# Reading a nanobody interface, swap by swap

A tyrosine sits on a strand of the target, between a leucine and a glutamine, with helices nearby. It is the landmark of this site on an Fe/B12 periplasmic-binding domain-containing protein from a Nitrospirota bacterium. The binder is a nanobody of 124 residues. Nothing here is measured: the structures are predicted, and every binding outcome is inferred from them.

Target: MAKLEQLRVPVFLMSPKTMEDIFGHINTVGRLVGHEKEGRLVVQGLRDRLAEVGRRLTRAKRIRVFYVVNTDPLISIGSASFIHQMVELAGGENIAGRMTMPYPKVSLEEVIRKDPEVIIFPIGTTEGIPEAEQNGWRKWTGLSAVAHNRLYQVQGVLVNRPGPRVVEGIEVLAHLLHPELFSSKESAR

Starting nanobody: QVQLQESGGGLVQAGGSLRLSCAASEHIFSNYAMGWFRQAPGKEREFVAAITLSSRSTYYADSVKGRFTISRDNAKRTQYLQMSSLKPEDTAVYYCAATPGLTGLPKPSEYYYWGQGTQVTVSS

Predicted structure:
């Protein structure tokens, strides 16, 4: 993984639509640079990690997720976005998932009606949402996410570009959504 | 195995200063906001300070505002709690903690990862 990432594979080679596309692209790059066997080992490692996430999420309730791409206009992720697939694989239910375009405008009324249990903000990107605007969501006290303080930040590099780090992104999202299944917590008492 | 490790605790005279450190695994440091809690004998663990994942915002319990400063050093994957003007009532075990939340979260149940704690004792 690290060696292939250091080669800075061009973005157009890493524009996959599914997890299998990502795996195929990794194998293709391995062949192109003379490291076919290493590429296959990387893919197998990624498959193993993804399977472990799925195993831990067996029988887990899906968590309703609102992913905020932008606040004015209010933009989320639809079913055509790769981030939607990551949220689903992490055990989330994307509240905008019935919208088929990748980055739909959504109304505040729809968000309130769907009542997300978690709100996620990407950070560390050039179009990141200012923290004051992230915290502004706390005024919607009727949302389950707000009532239970489940407003979370995620590093944009892990979720905005499908590529070799996609499984790490799914693992991070699974930990955010299902902390009891992935985290060791000490008793607060 | 150990994902958060505190250090820098010890005995200090009232009015003195102490800096606590929390070394974090790359996974935790890169993906979680960081904070500090403390627990005095016979009391519940209480919030002390937090810093957002972006490091743009810091939060403090009222009892420590103006005396304590939280910070992060990305190169060392370490967060710090600089404590000044220490009082005997600051005596406690101090815990480093990590959460995906936006921070300012006073409840320990909202933190996913915890260190083992470091003792701070402030003598009069």
């Amino acid at each position: 993984m690290a060696k292939l990432e250091q080669l800075r594979v061009p973005v157009f080679l890493m524009s996959p639509k599914t997890m299998e596309d990502i795996f195929g692209h990794i194998n293709t790059v391995g062949r192109l640079v003379g490291h076919e066997k290493e590429g296959r080992l990387v893919v197998q490692g990624l498959r193993d990690r993804l399977a472990e996430v799925g195993r831990r999420l067996t029988r887990a309730k899906r968590i309703r997720v609102f992913y905020v791409v932008n606040t004015d206009p209010l933009i989320s992720i639809g079913s055509a976005s790769f981030i939607h697939q990551m949220v689903e694989l992490a055990g989330g239910e994307n509240i905008a998932g019935r919208m088929t375009m990748p980055y739909p405008k959504v109304s505040l009324e729809e968000v309130i009606r769907k009542d997300p249990e978690v709100i996620i903000f990407p950070i560390g990107t050039t179009e990141g949402i200012p923290e004051a605007e992230q915290n502004g969501w706390r005024k919607w006290t009727g949302l389950s996410a707000v009532a239970h303080n489940r407003l979370y930040q995620v590093q944009g590099v892990l979720v905005n570009r499908p590529g070799p780090r996609v499984v790490e992104g799914i693992e991070v999202l699974a930990h955010l959504l299902h902390p009891e299944l992935f985290s060791s917590k000490e008793s607060a008492r | 195995q150990v994902q958060l490790q505190e250090s820098g605790g010890g005995l200090v005279q009232a009015g003195g200063s102490l800096r606590l450190s929390c070394a974090a695994s790359e996974h935790i440091f890169s993906n979680y906001a960081m904070g500090w809690f403390r627990q005095a004998p016979g009391k519940e663990r209480e919030f002390v300070a937090a810093i957002t994942l972006s490091s743009r915002s810091t939060y403090y319990a009222d009892s420590v505002k103006g005396r304590f400063t939280i910070s992060r050093d990305n190169a060392k994957r370490t967060q710090y709690l600089q404590m000044s003007s220490l009082k005997p009532e600051d005596t406690a075990v101090y815990y480093c903690a990590a959460t995906p939340g936006l921070t300012g979260l006073p409840k320990p149940s909202e933190y996913y990862y915890w260190g083992q704690g470091t003792q701070v004792t402030v003598s009069s």

Numbering is sequential along each chain, with no antibody scheme. Unless marked otherwise, residues above 120 are the target's and the rest are the binder's.

At the outset, the binder's CDR1 meets Gln155 and Val172, CDR2 hydrogen-bonds to Glu131, and CDR3 lies against the strand carrying the landmark Tyr152. Each design is built on, and compared with, the current lead, meaning the best so far. Swaps come in pairs, so their individual effects remain inferences.

## S30H + L102Y

With S30H + L102Y, predicted binding is stronger, and this design becomes the current lead. In CDR1, His30 keeps serine's backbone hydrogen bond to the target's Gln155. In CDR3, Leu102 lies against Gln134, Leu151 and Gln153 and pairs backbones with Leu151, whereas Tyr102 rests on Asn149 and Tyr152. The pose shifts, and the binder's His27 and Asn31 gain hydrogen bonds to Glu168, which may explain the improvement.

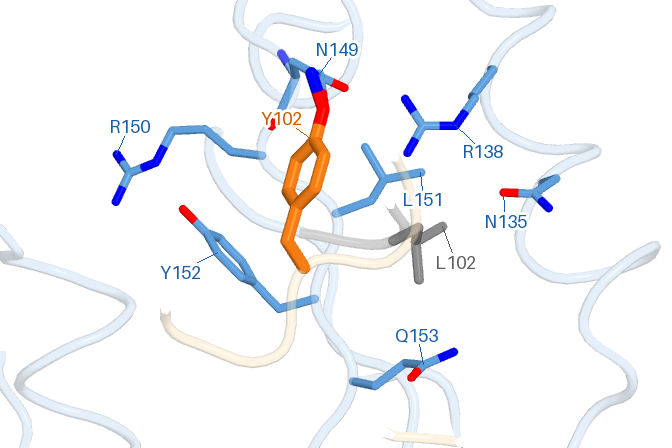
L102Y near the target's Asn149, Leu151 and Tyr152, with the old side chain gray, the new one orange and target residues blue. Dashes in these pictures mark polar contacts in a single prediction; the text counts only contacts that most of the models share.

## T52G + G101T

T52G + G101T is expected to hurt badly, and no reliable pose emerges. In the lead, CDR2's Thr52 hydrogen-bonds to the target's Glu131, and CDR3's Gly101 pairs backbones with Gln153. One swap deletes a hydroxyl, while the other puts a branched side chain where close backbone approach may leave no room.

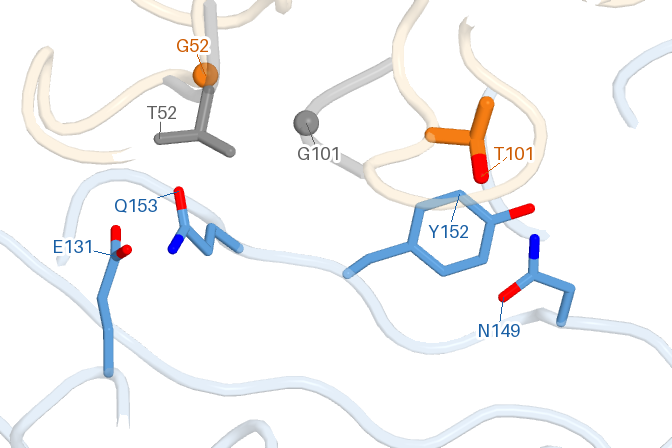
G101T + T52G laid onto the earlier design's pose, near the target's Glu131 and Gln153.

## Y102F + Y112N

The Y102F + Y112N design underperforms by a wide margin in silico, and its placement is uncertain. Phenylalanine retains the ring that Tyr102 sets against the target's Asn149 and Tyr152. Asparagine is the bigger change, removing the CDR3 ring that covers His175, Pro179 and Ser183, so it is the likelier cause.

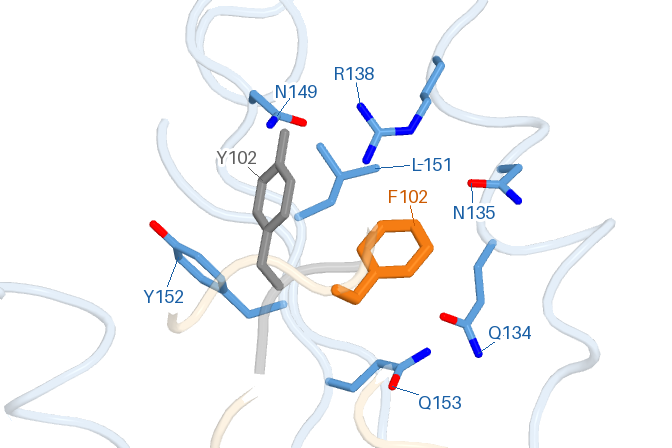
Y102F beside the target's Asn149, Leu151 and Tyr152.

## H30N + Y102I

Predicted binding is weaker with H30N + Y102I. Asn30 loses the backbone hydrogen bond and only grazes the target's Gln155. Ile102 leaves Asn149 to nestle against Phe121, Gln134 and Leu151 through Gln153, pairing backbones with Leu151. That looks attractive locally, but the pose moves and CDR1 loses its bonds to Glu168, which may outweigh the gain.

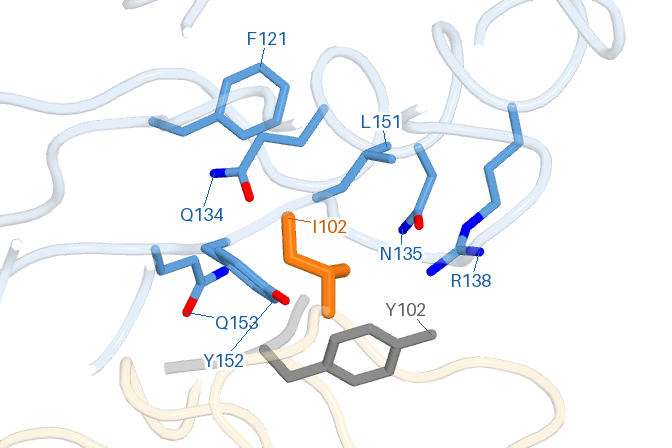
Y102I among the target's Phe121, Gln134, Leu151 and Tyr152.

## S55G + T103I

S55G + T103I outperforms the current lead in silico and replaces it. CDR2 position 55 has no lasting target contact before or after. In CDR3, Thr103 sits against the target's Phe121, Leu151, Tyr152 and Gln153. Ile103 keeps these neighbors and the backbone pairing with Leu151, adds Gln134, and bonds to Arg138 through its backbone. A larger nonpolar side chain plausibly suits this partly hydrophobic hollow, despite giving up threonine's hydroxyl.

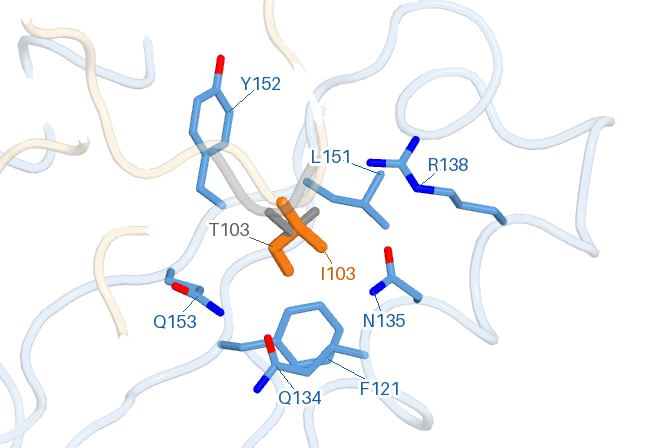
T103I beside the target's Phe121, Arg138, Leu151 and Tyr152.

## I103W + L105T

For I103W + L105T, predicted binding is far weaker, with no dependable pose. CDR3's Leu105 only brushes the target's Asn149, so threonine has little contact to lose. Tryptophan, however, may be too bulky for the space Ile103 fills beside Phe121 and Leu151.

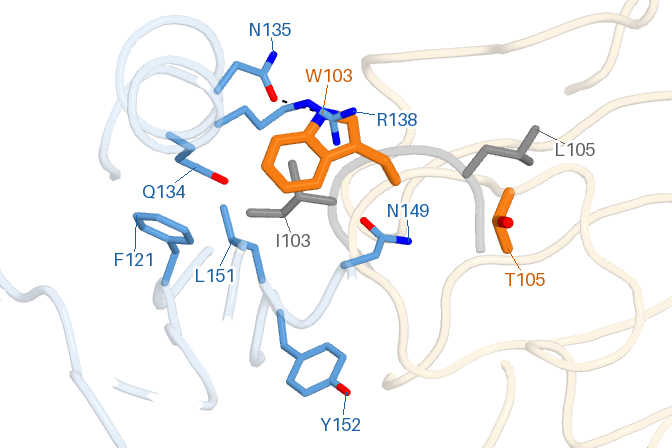
I103W + L105T near the target's Phe121, Asn149 and Leu151.

## L53F + S54N

The CDR2 swaps L53F + S54N are expected to hurt. Phe53 keeps leucine's contacts with the target's Ile123 and Gln153 but trades Val154 for Gln155. Asn54 loses serine's hydrogen bonds to Glu131 and Gln153 and merely skims Ile123. As the pose shifts, the binder's His27 leaves Glu168 for the target's Arg49 and Glu171. The new bonds apparently fail to repay the losses.

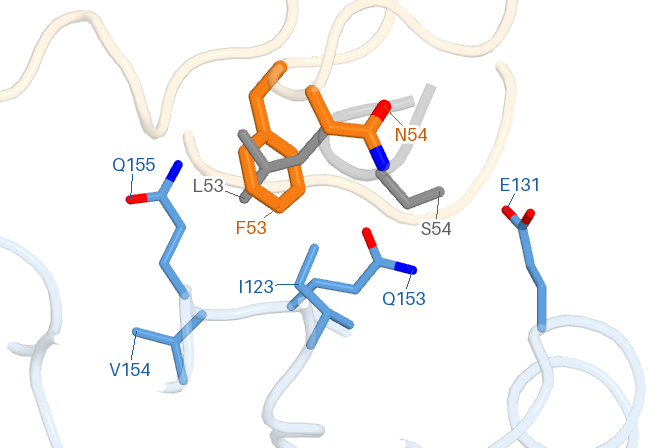
L53F + S54N beside the target's Ile123, Glu131 and Gln153.

## L53G + I103S

L53G + I103S falls far below the lead in silico and yields no trustworthy pose. Leu53 covers the target's Ile123, Gln153 and Val154, while Ile103 fills the hollow by Phe121. Glycine and serine remove most of that nonpolar bulk, probably undermining both loops.

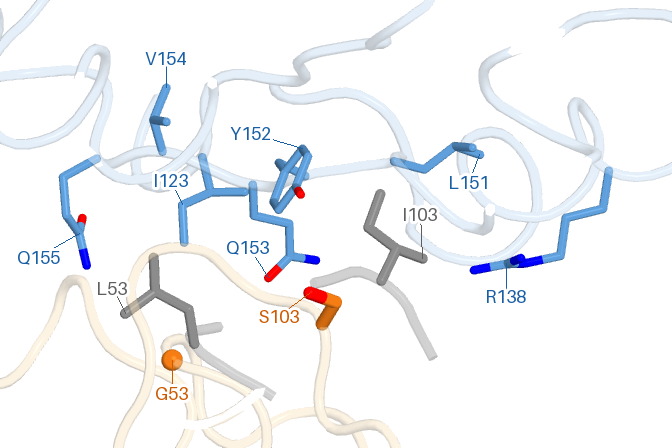
I103S + L53G laid onto the earlier design's pose, near the target's Ile123, Leu151 and Val154.

## Y102L + I103A

With Y102L + I103A, predicted binding is much weaker. Ala103 gives up isoleucine's contacts and retains only a glancing touch on the target's Arg138. Leu102 abandons tyrosine's hydrogen bond and contact with Tyr152, moves against Asn135, Arg138, Leu151 and Gln153, and takes over the backbone pairing with Leu151. CDR3 seems to slip by a residue, and in the altered pose His27 loses Glu168.

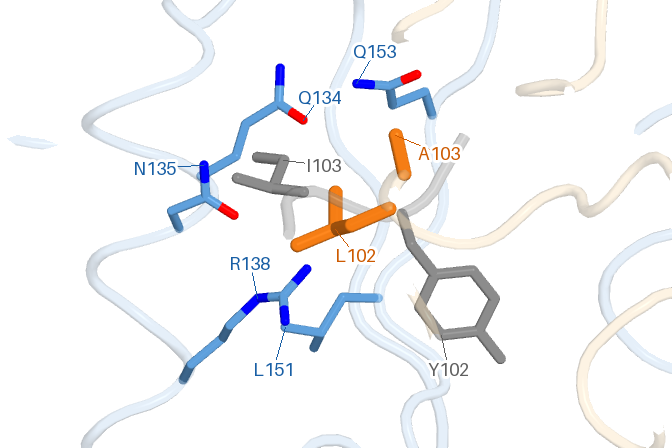
I103A + Y102L near the target's Arg138, Leu151 and Gln153, with the old binder laid onto the new pose.

## Y32F + L105K

Y32F + L105K is expected to hurt considerably. CDR1's Tyr32 rests on the target's His175 and hydrogen-bonds to it, but Phe32, lacking the hydroxyl, has no stable target contact. The binder's Pro100 picks up contact with His175. Lys105 stays at the fringe of Asn149, as leucine does. The lost hydroxyl is the visible explanation, though the added charge may also matter.

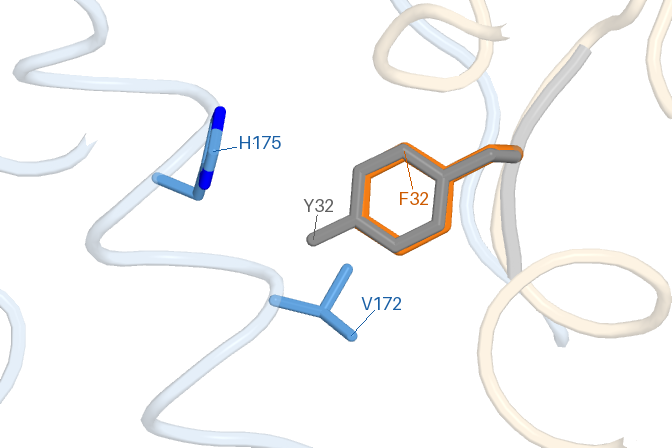
Y32F beside the target's Val172 and His175.

## H30S + P106I

The H30S + P106I design underperforms severely in silico, with no convincing pose. His30 lies against the target's Gln155 and bonds to it through the backbone, while CDR3's Pro106 hardly reaches Asn149. Serine makes that same bond in the starting design, so contacts alone explain little. Losing proline's rigidity may change the loop's shape.

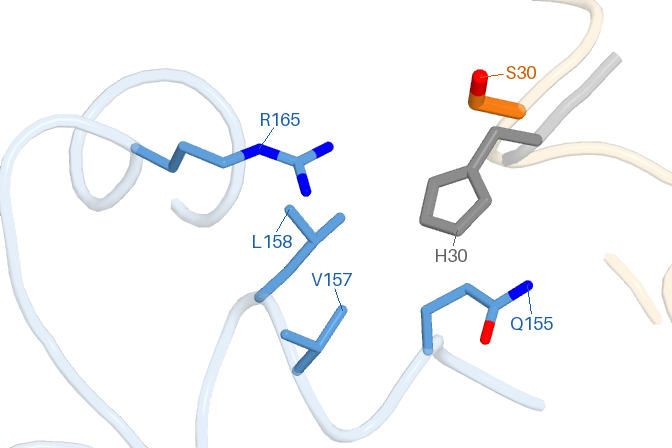
H30S near the target's Gln155, Leu158 and Arg165.

## H30D + I103V

H30D + I103V leaves predicted binding about the same, and the lead stays. Asp30 keeps the backbone bond to the target's Gln155 and exchanges histidine's snug contact there for a salt bridge with Arg165. Val103 preserves isoleucine's contacts except Gln153. Both swaps may be tolerated, or a gain may cancel a loss.

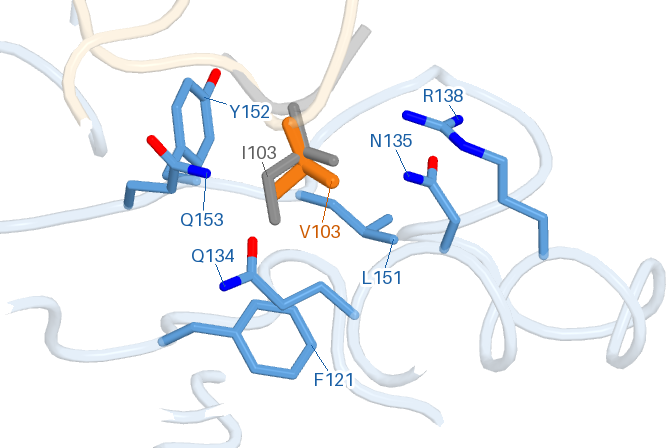
I103V among the target's Phe121, Leu151, Tyr152 and Gln153.

## Y102L + L105Y

Y102L + L105Y is expected to help, and becomes the current lead. Leu102 stays against the target's Tyr152 without tyrosine's hydrogen bond, and Tyr105, like leucine, only skirts Asn149. These contacts do not explain the gain. Elsewhere, Leu53 gains a backbone bond to Gln153 and contact with Gln155, while Pro100 trades Tyr152 for His175. Leu102 is workable alongside Ile103, which points toward Ala103 as the trouble in Y102L + I103A.

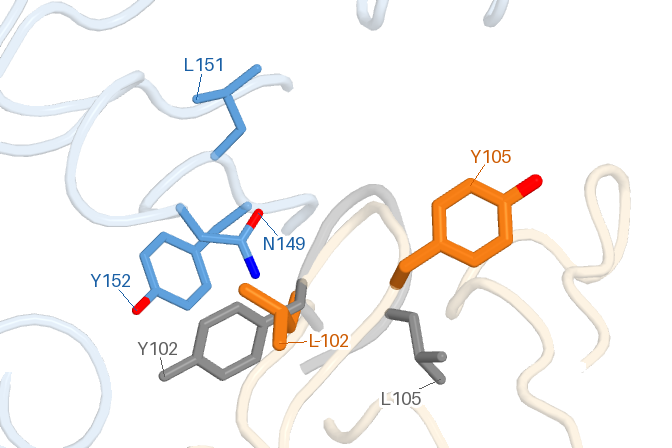
Y102L + L105Y beside the target's Asn149, Leu151 and Tyr152.

## I103H + P106T

Predicted binding is far weaker for I103H + P106T, and the pose is unresolved. Histidine brings a polar ring to the spot where Ile103 meets the target's Phe121 and Leu151, probably a poor match. Pro106 has no persistent target contact, so any cost from threonine may come through loop shape.

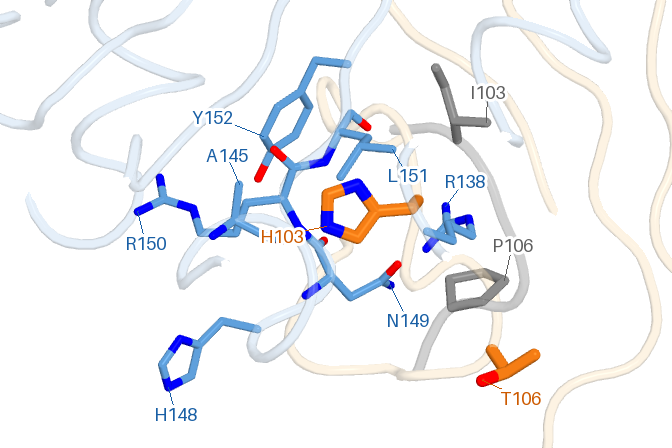
I103H + P106T laid onto the earlier design's pose, near the target's Arg138, Asn149 and Leu151.

## L53Q + S57G

L53Q + S57G is expected to hurt greatly, leaving no credible pose. Glutamine puts a polar amide where Leu53 lies against the target's Ile123 and Gln153 through Gln155. Glycine removes the hydroxyl that CDR2's Ser57 offers Glu131. Either change could loosen the loop's hold.

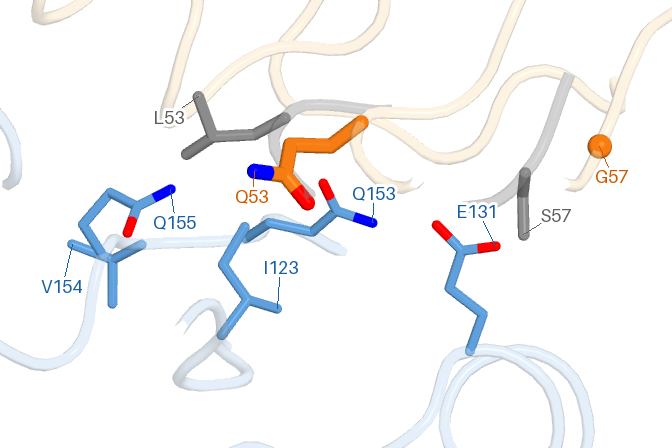
L53Q + S57G near the target's Ile123, Glu131 and Val154.

## S54R + P100G

In silico, S54R + P100G trails the lead by a long way and cannot be placed reliably. Ser54 fits against the target's Ile123 while bonding to Glu131 and Gln153. Arginine complements glutamate's charge but may be too long here. Glycine also removes the CDR3 ring that Pro100 sets against His175 and Leu176.

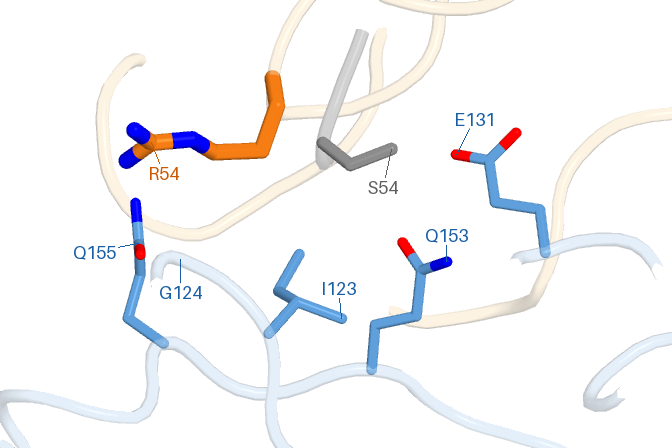
S54R beside the target's Ile123, Glu131 and Gln153.

## The best design

The best design is the one produced by Y102L + L105Y. It carries S30H + S55G + T103I + L105Y relative to the start, with position 102 back at leucine. Its predicted binding is far stronger than the starting nanobody's, and its interface is modelled with confidence.

Final nanobody: QVQLQESGGGLVQAGGSLRLSCAASEHIFHNYAMGWFRQAPGKEREFVAAITLSGRSTYYADSVKGRFTISRDNAKRTQYLQMSSLKPEDTAVYYCAATPGLIGYPKPSEYYYWGQGTQVTVSS

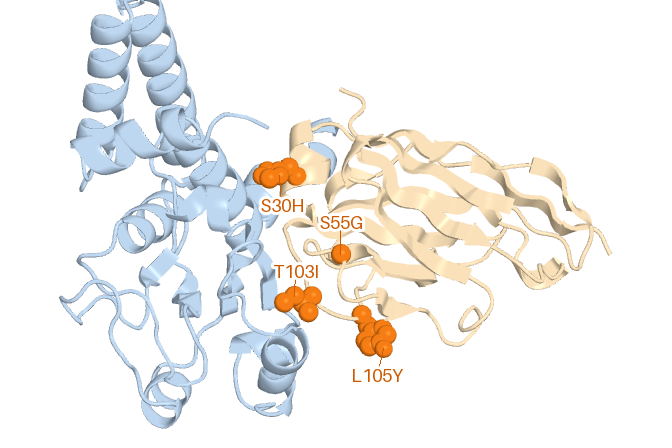
The whole final complex, with the target pale blue, the binder pale orange and side chains that differ from the start as orange spheres.

## What this target wants

The predictions favor a binder that follows the target's strand from Leu151 to Gln155, with Gly101 and Ile103 pairing their backbones to it. Position 103 appears to need a medium, branched, nonpolar side chain beside Phe121: isoleucine, or perhaps valine. Designs with alanine, serine, histidine or tryptophan there all fare far worse in silico, though each carries another swap.

In CDR2, the predictions favor Leu53 against Ile123 and Val154, with small hydroxyl side chains at 54 and 57 facing Glu131. In CDR1, they favor His27 and Asn31 bonding to Glu168, Tyr32 bonding to His175, and histidine or possibly aspartate at 30. Pro100 and Tyr112 provide rings against the helix running from His175 to Pro179.

Position 102 accepts leucine or tyrosine beside Tyr152, while Gly55 and Tyr105 have no clear contact role. The predictions argue against shrinking or adding polarity at 53, enlarging 54 or 101, replacing Pro100 or Pro106, and accepting a local gain that pulls CDR1 away from Glu168.